# Designing an antibody against an EndoU nuclease domain-containing protein

Our target was a bacterial EndoU nuclease domain-containing protein from Flavobacteriaceae, possibly just one domain of it.

Target sequence: MLPRNWSLERIKEEVAWVYENTVAKGVDPDFINSKGHKFYDGLTSEKSFRIRIEIKNENIINAHPKL

Starting antibody Fv, numbered sequentially along its heavy (H:) and light (L:) chains: VH: QVQLQESGPGLVKPSETLSLTCTVSGGSISSSNSNWGWIRQPPGKGLEWIGSIFYIEYTNYNPSLKSRVTISVDTSKNQFSLKMNSMTAADTAVYYCARGEPPSESEEVFFGNNYFAYWGQGTLVTVSS VL: QSALTQPPSVSGAPGQRVAISCTGSSAKIRISNNVHWYQQLPRTAPKLLIYGNDERASGVPDRFSGSQSGTSASLVITGLQPEDEADYFCQSTDFLSFPAVFGTGTKVTVL

Every structure and binding effect you'll meet here was predicted by computer rather than measured.

## The CDR2 loops

With H:Tyr55Asn and L:Asn53Gly in place, the antibody was predicted to bind about as well as before. H:Tyr55 had rested against the target's Leu2 (target residues carry no prefix), and asparagine gave up that contact. L:53 made no lasting contact either way. Elsewhere, gains and losses may have balanced, with the salt bridge to Lys35 passing from L:Glu55 to H:Glu105. The starting design remained the current lead.

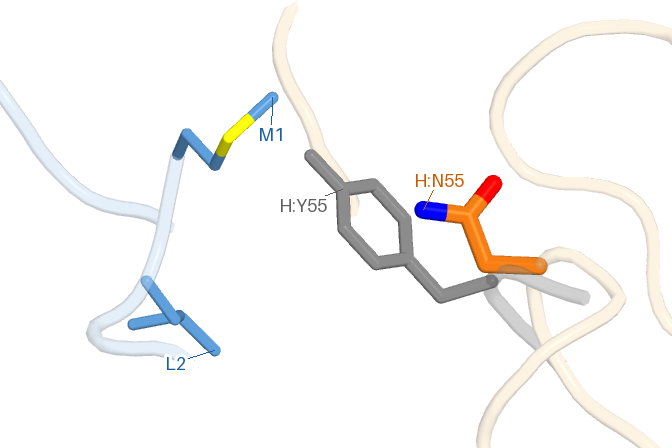
H:Tyr55Asn near Met1 and Leu2, with the old side chain gray, the new one orange and target residues blue, as in all close-ups. In every panel, a dashed line is a polar contact in that particular model; a bond that most other predictions lack is treated as absent in the text.

## CDR-H3 and its neighbors

The next variant carried H:Ser106Val and H:Phe111Asp, and was the weaker predicted binder. H:Ser106 had only grazed His64, but H:Phe111 lay against Ile11 and Ala63 and shared a backbone hydrogen bond with Ala63. Burying a carboxylate on such a nonpolar patch could be costly. The variant couldn't be placed reliably on the target, though, so that was only a guess.

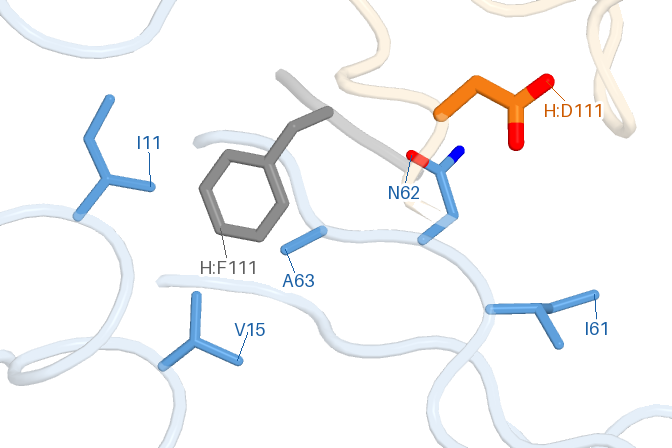
H:Phe111Asp with Ile11, Val15, Ile61, Asn62 and Ala63.

Together, H:Phe110Ile, L:Glu55Trp and L:Phe95Val were likely detrimental to binding. H:Phe110 had brushed Asn62 through His64, L:Glu55 had paired with Lys35 and Lys56, and L:Phe95 had covered Val15, Ile60, Asn62 and Ala63. No dependable binding mode emerged. Losing the charge or either ring could have been responsible, and all three stayed as they were.

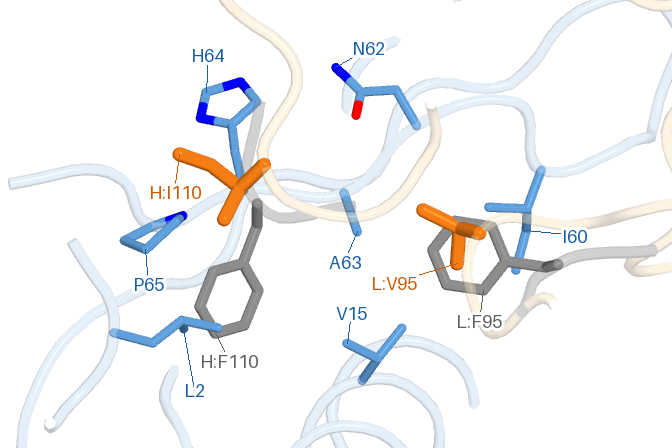
H:Phe110Ile and L:Phe95Val with Leu2, Val15, Ile60 and Asn62 through Pro65.

The variant with H:Pro103Val and H:Glu105Asp was a stronger modelled binder and became the current lead. Valine kept proline's contact with Ile61. Where glutamate had hardly reached Lys35, the shorter aspartate formed a salt bridge, taking over from L:Glu55 despite lying near the like-charged Glu54. Meanwhile, H:Ser104 settled against Ile61 and Asn62, and H:Ser106 hydrogen-bonded to Glu54. The pair seemed to seat the loop better.

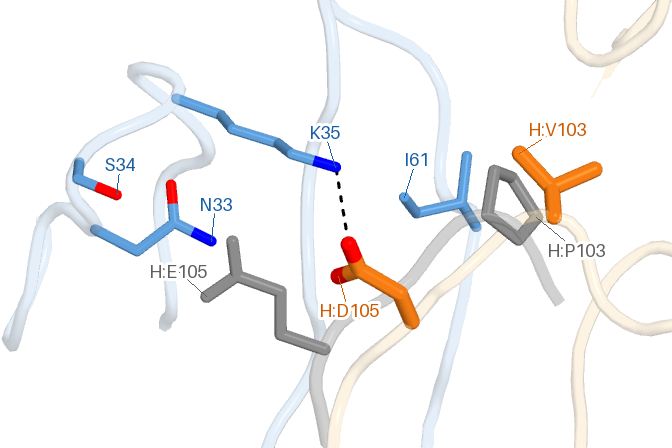
H:Pro103Val and H:Glu105Asp with Asn33, Ser34, Lys35 and Ile61.

My read on H:Ser106Arg with H:Glu108Asp was a probable loss in predicted affinity. Arginine reached Phe39 and His64, even hydrogen-bonding to the histidine, but gave up serine's bond to Glu54. H:Asp108 still touched His64 but lacked the earlier backbone hydrogen bond to Asn62. The new contacts apparently didn't repay those losses, so we kept the current lead.

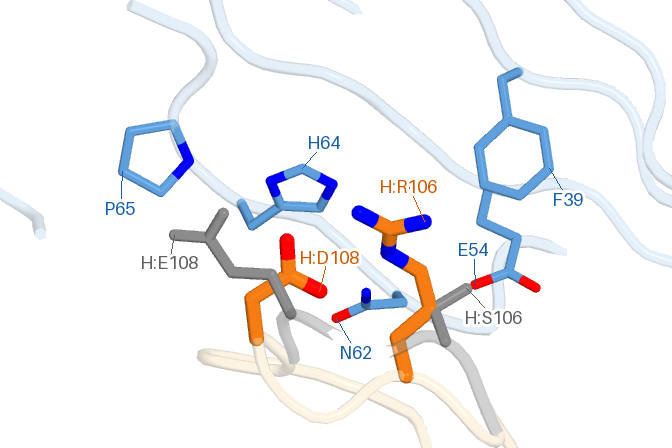
H:Ser106Arg and H:Glu108Asp with Phe39, Glu54, Asn62, His64 and Pro65.

With H:Asn113Asp and L:Asp94Leu, the antibody plausibly bound better in the model, and both changes went forward. In the current lead, H:Asn113 had only skimmed Ile60 and Ile61. Aspartate sat against Ile61 and restored a backbone hydrogen bond seen in the starting design, which suggested an effect on loop position more than on charge pairing. L:Leu94 lost aspartate's faint contact with Lys12. Elsewhere, H:Asn60 bonded to Lys12, H:Phe111 reached Leu8 and L:Phe95 reached Tyr19, while L:Asp54 lost its salt bridge to Lys56.

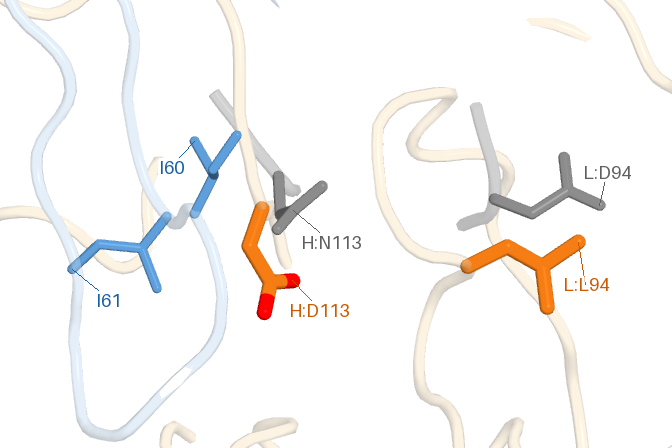
H:Asn113Asp and L:Asp94Leu with Ile60 and Ile61.

## Around the target's helix and strands

H:Tyr58Leu and L:Asn34Arg, built into that new lead, gave a far weaker predicted binder with an uncertain position on the target. The tyrosine had leaned on Ile11 in the helix, and the asparagine had sat just within reach of Lys56 and Ile61. Leucine may have covered too little, or arginine may have crowded and repelled Lys56. Neither was kept.

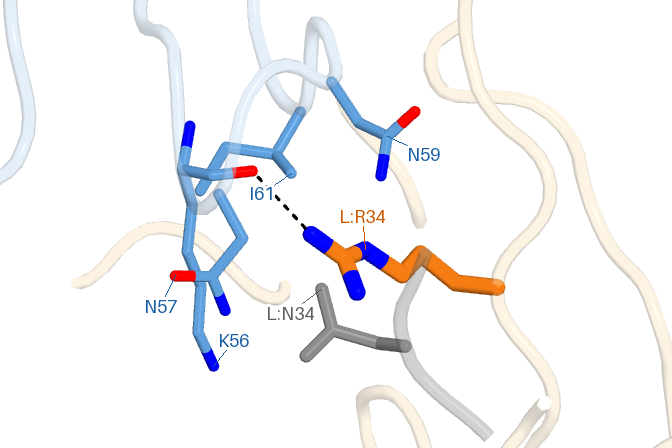
L:Asn34Arg with Lys56, Asn57, Asn59 and Ile61.

H:Ser104His, on its own, was likely to be very detrimental. Serine had hydrogen-bonded to Glu54 while tucked against Ile61 and Asn62. With histidine, no convincing complex formed in the model. I inferred that this spot had room for a hydroxyl but not a ring, and serine stayed.

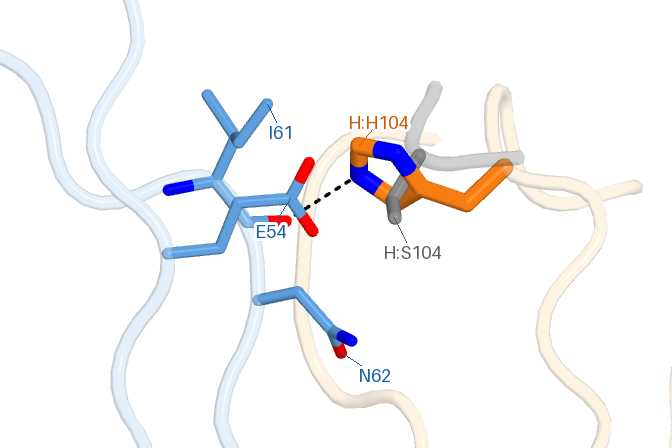
H:Ser104His with Glu54, Ile61 and Asn62.

Another single change, H:Phe110Gln, made a much weaker predicted binder than the current lead. By now the phenylalanine lay against Leu2, Ile11 and His64. Glutamine kept the His64 contact and the backbone bond to Asn62, touched Met1, and hydrogen-bonded to Leu2's backbone. But it no longer packed against Leu2 or Ile11, and neighboring H:Phe111 slipped off Leu8 and Lys12. A polar bond seemed a poor exchange for hydrophobic burial, so the ring stayed.

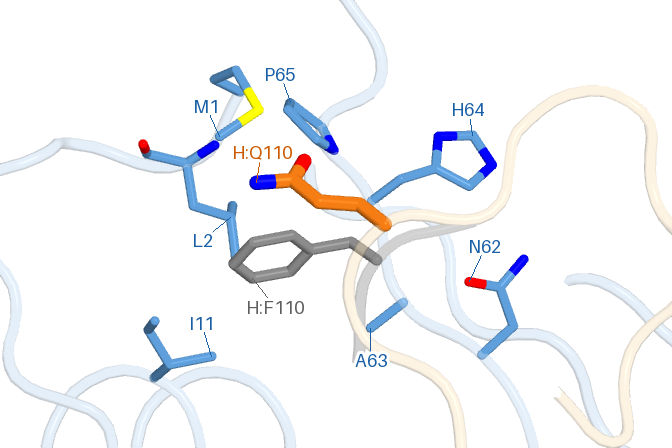
H:Phe110Gln with Met1, Leu2, Ile11 and Asn62 through Pro65.

For H:Phe110Trp with L:Ser32Ala and L:Ser97Glu, the prediction was probably a loss in affinity. Tryptophan kept the old contacts and spread onto Pro3, Trp6, Ile51, Ala63 and Pro65. However, L:Ala32 lost serine's side-chain hydrogen bond to Asn59, and L:Glu97, like the serine before it, scarcely met Lys12. H:Asn60 also let go of Lys12, and L:Phe95 of Tyr19. The larger ring may have shifted the fit, or the missing hydroxyl may have mattered. We kept none of them.

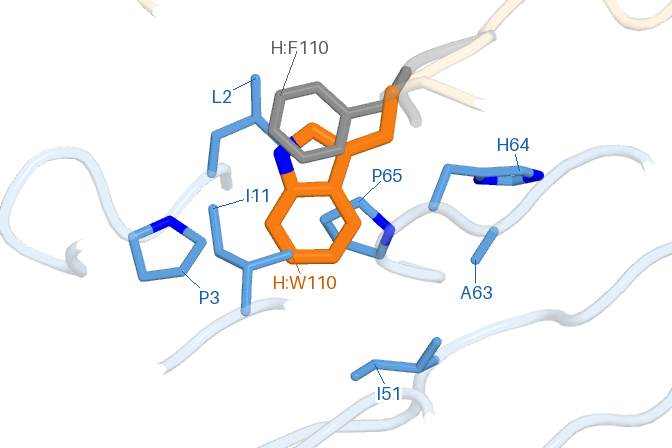
H:Phe110Trp with Leu2, Pro3, Ile11, Ile51 and Ala63 through Pro65.

With H:Ser106Tyr, H:Gly112Asp and L:Ser32Gly, the antibody was expected to bind far worse, and its placement became unreliable. The serines had bonded to Glu54 and Asn59, respectively, and the glycine had passed close to Ile61 and Asn62. Removing small hydrogen-bonding groups or crowding the strand could each explain it. The current lead stood.

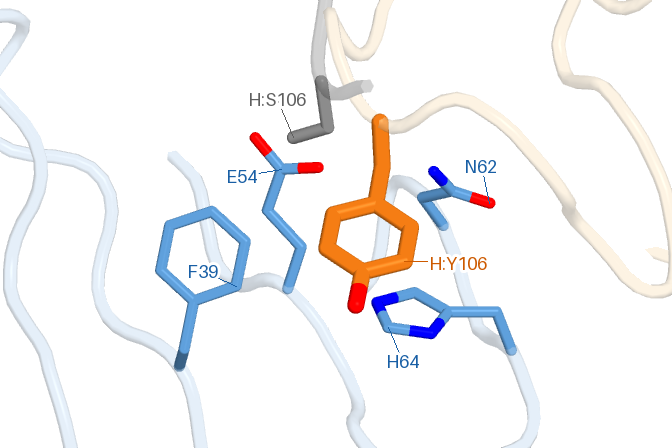
H:Ser106Tyr with Phe39, Glu54, Asn62 and His64.

## Loop supports and the rim

The variant combining H:Ile56Gly, H:Val103Pro and H:Asn114Thr was by far the weaker predicted binder, again without a trustworthy complex, and we set it aside. Only H:Val103 had held a steady contact, with Ile61. Proline had made that same contact in the starting design, so the contacts offered little explanation. Altered loop shape was one possibility.

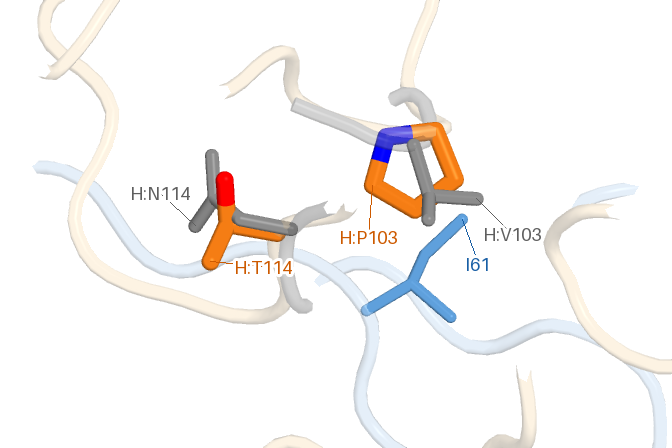
H:Val103Pro and H:Asn114Thr with Ile61.

H:Ile29Val, in CDR-H1, was likely beneficial for binding and joined the current lead. Neither residue steadily touched the target, so the contacts didn't account for the predicted gain. Trimming a methyl group may have adjusted the packing beneath the loops.

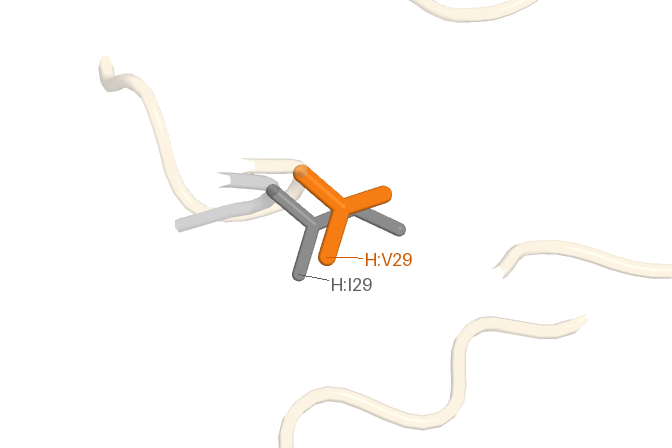
H:Ile29Val, with no target residue close enough to draw.

The variant with H:Phe54Ile, L:Thr93Val and L:Pro99Asp was a stronger computed binder, and all three were carried forward. Isoleucine gave up phenylalanine's contact with Leu8, which H:Tyr58 picked up. L:93 stayed out of contact, and L:Asp99 came faintly within reach of Lys12. L:Arg30 gained a hydrogen bond to Tyr19, and L:Leu96 moved from Ile60 to Val15, while H:Phe111 left Ile11. The benefit may have come from neighbors resettling along the helix.

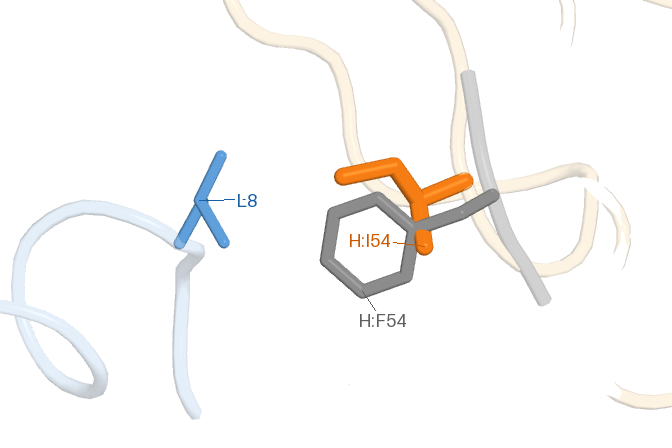
H:Phe54Ile with Leu8.

My read on H:Asp105Trp with L:Ser32Tyr and L:Asn33His was probably a large loss in predicted affinity. The aspartate had paired with Lys35, the serine had rested on Asn59, and the asparagine had hydrogen-bonded to Asn59 and to Asn57's backbone. The model couldn't settle on a binding mode, perhaps because rings had replaced small polar groups at close-fitting sites. We kept the current lead.

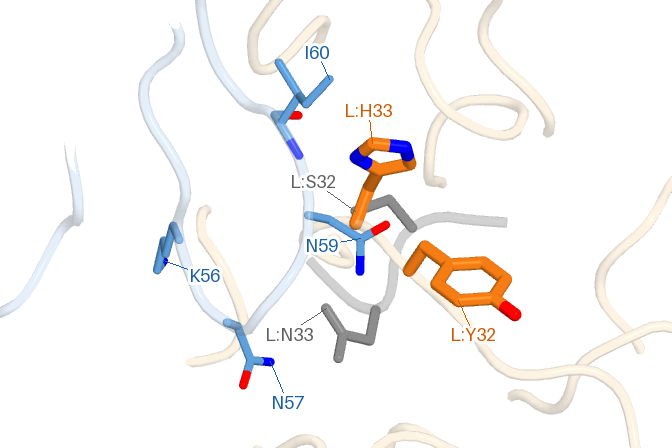
L:Asn33His and L:Ser32Tyr, with the variant laid onto the earlier design's pose, near Lys56, Asn57, Asn59 and Ile60.

## What the target asked for

The best design carried H:Ile29Val, H:Phe54Ile, H:Pro103Val, H:Glu105Asp, H:Asn113Asp, L:Thr93Val, L:Asp94Leu and L:Pro99Asp. It was predicted to bind far better than the start, with a confidently modelled interface.

Final sequence: VH: QVQLQESGPGLVKPSETLSLTCTVSGGSVSSSNSNWGWIRQPPGKGLEWIGSIIYIEYTNYNPSLKSRVTISVDTSKNQFSLKMNSMTAADTAVYYCARGEPVSDSEEVFFGDNYFAYWGQGTLVTVSS VL: QSALTQPPSVSGAPGQRVAISCTGSSAKIRISNNVHWYQQLPRTAPKLLIYGNDERASGVPDRFSGSQSGTSASLVITGLQPEDEADYFCQSVLFLSFDAVFGTGTKVTVL

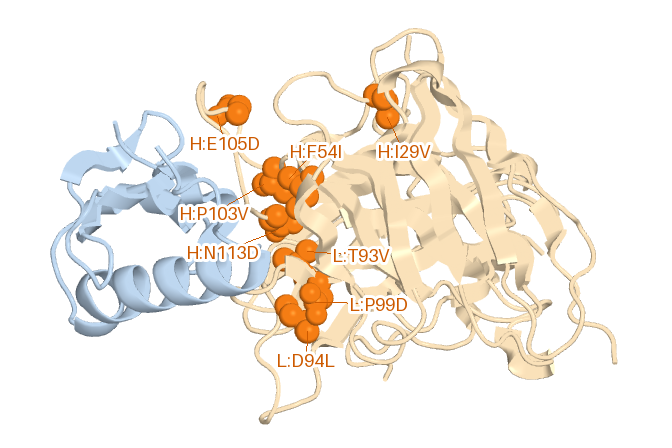
The whole final complex, with the target pale blue, the antibody pale orange and side chains that differ from the start as orange spheres.

So what did the predictions favor? At the center, they favored CDR-H3 gripping the Ile61 to Ala63 strand through backbone hydrogen bonds from H:Glu108, H:Phe110, H:Phe111 and H:Asp113. Beside it, they favored hydrophobic cover: H:Phe110 on Leu2, Ile11 and His64, H:Phe111 and H:Tyr58 around Leu8, H:Val103 on Ile61, and L:Phe95, L:Leu96 and L:Phe98 across Val15, Tyr19 and Ile60.

The polar sites suited compact partners: serines at H:104 and H:106 for Glu54, aspartate at H:105 for Lys35, and L:Ser32, L:Asn33 and L:Asn34 along Lys56 to Asn59.

The clearest things to avoid, each tested alone, were a bulky ring at H:104 and a polar replacement for H:Phe110. Variants that enlarged the other compact polar residues also fared worse in the predictions, though always alongside other changes, and a broader contact surface was no guarantee of a better design.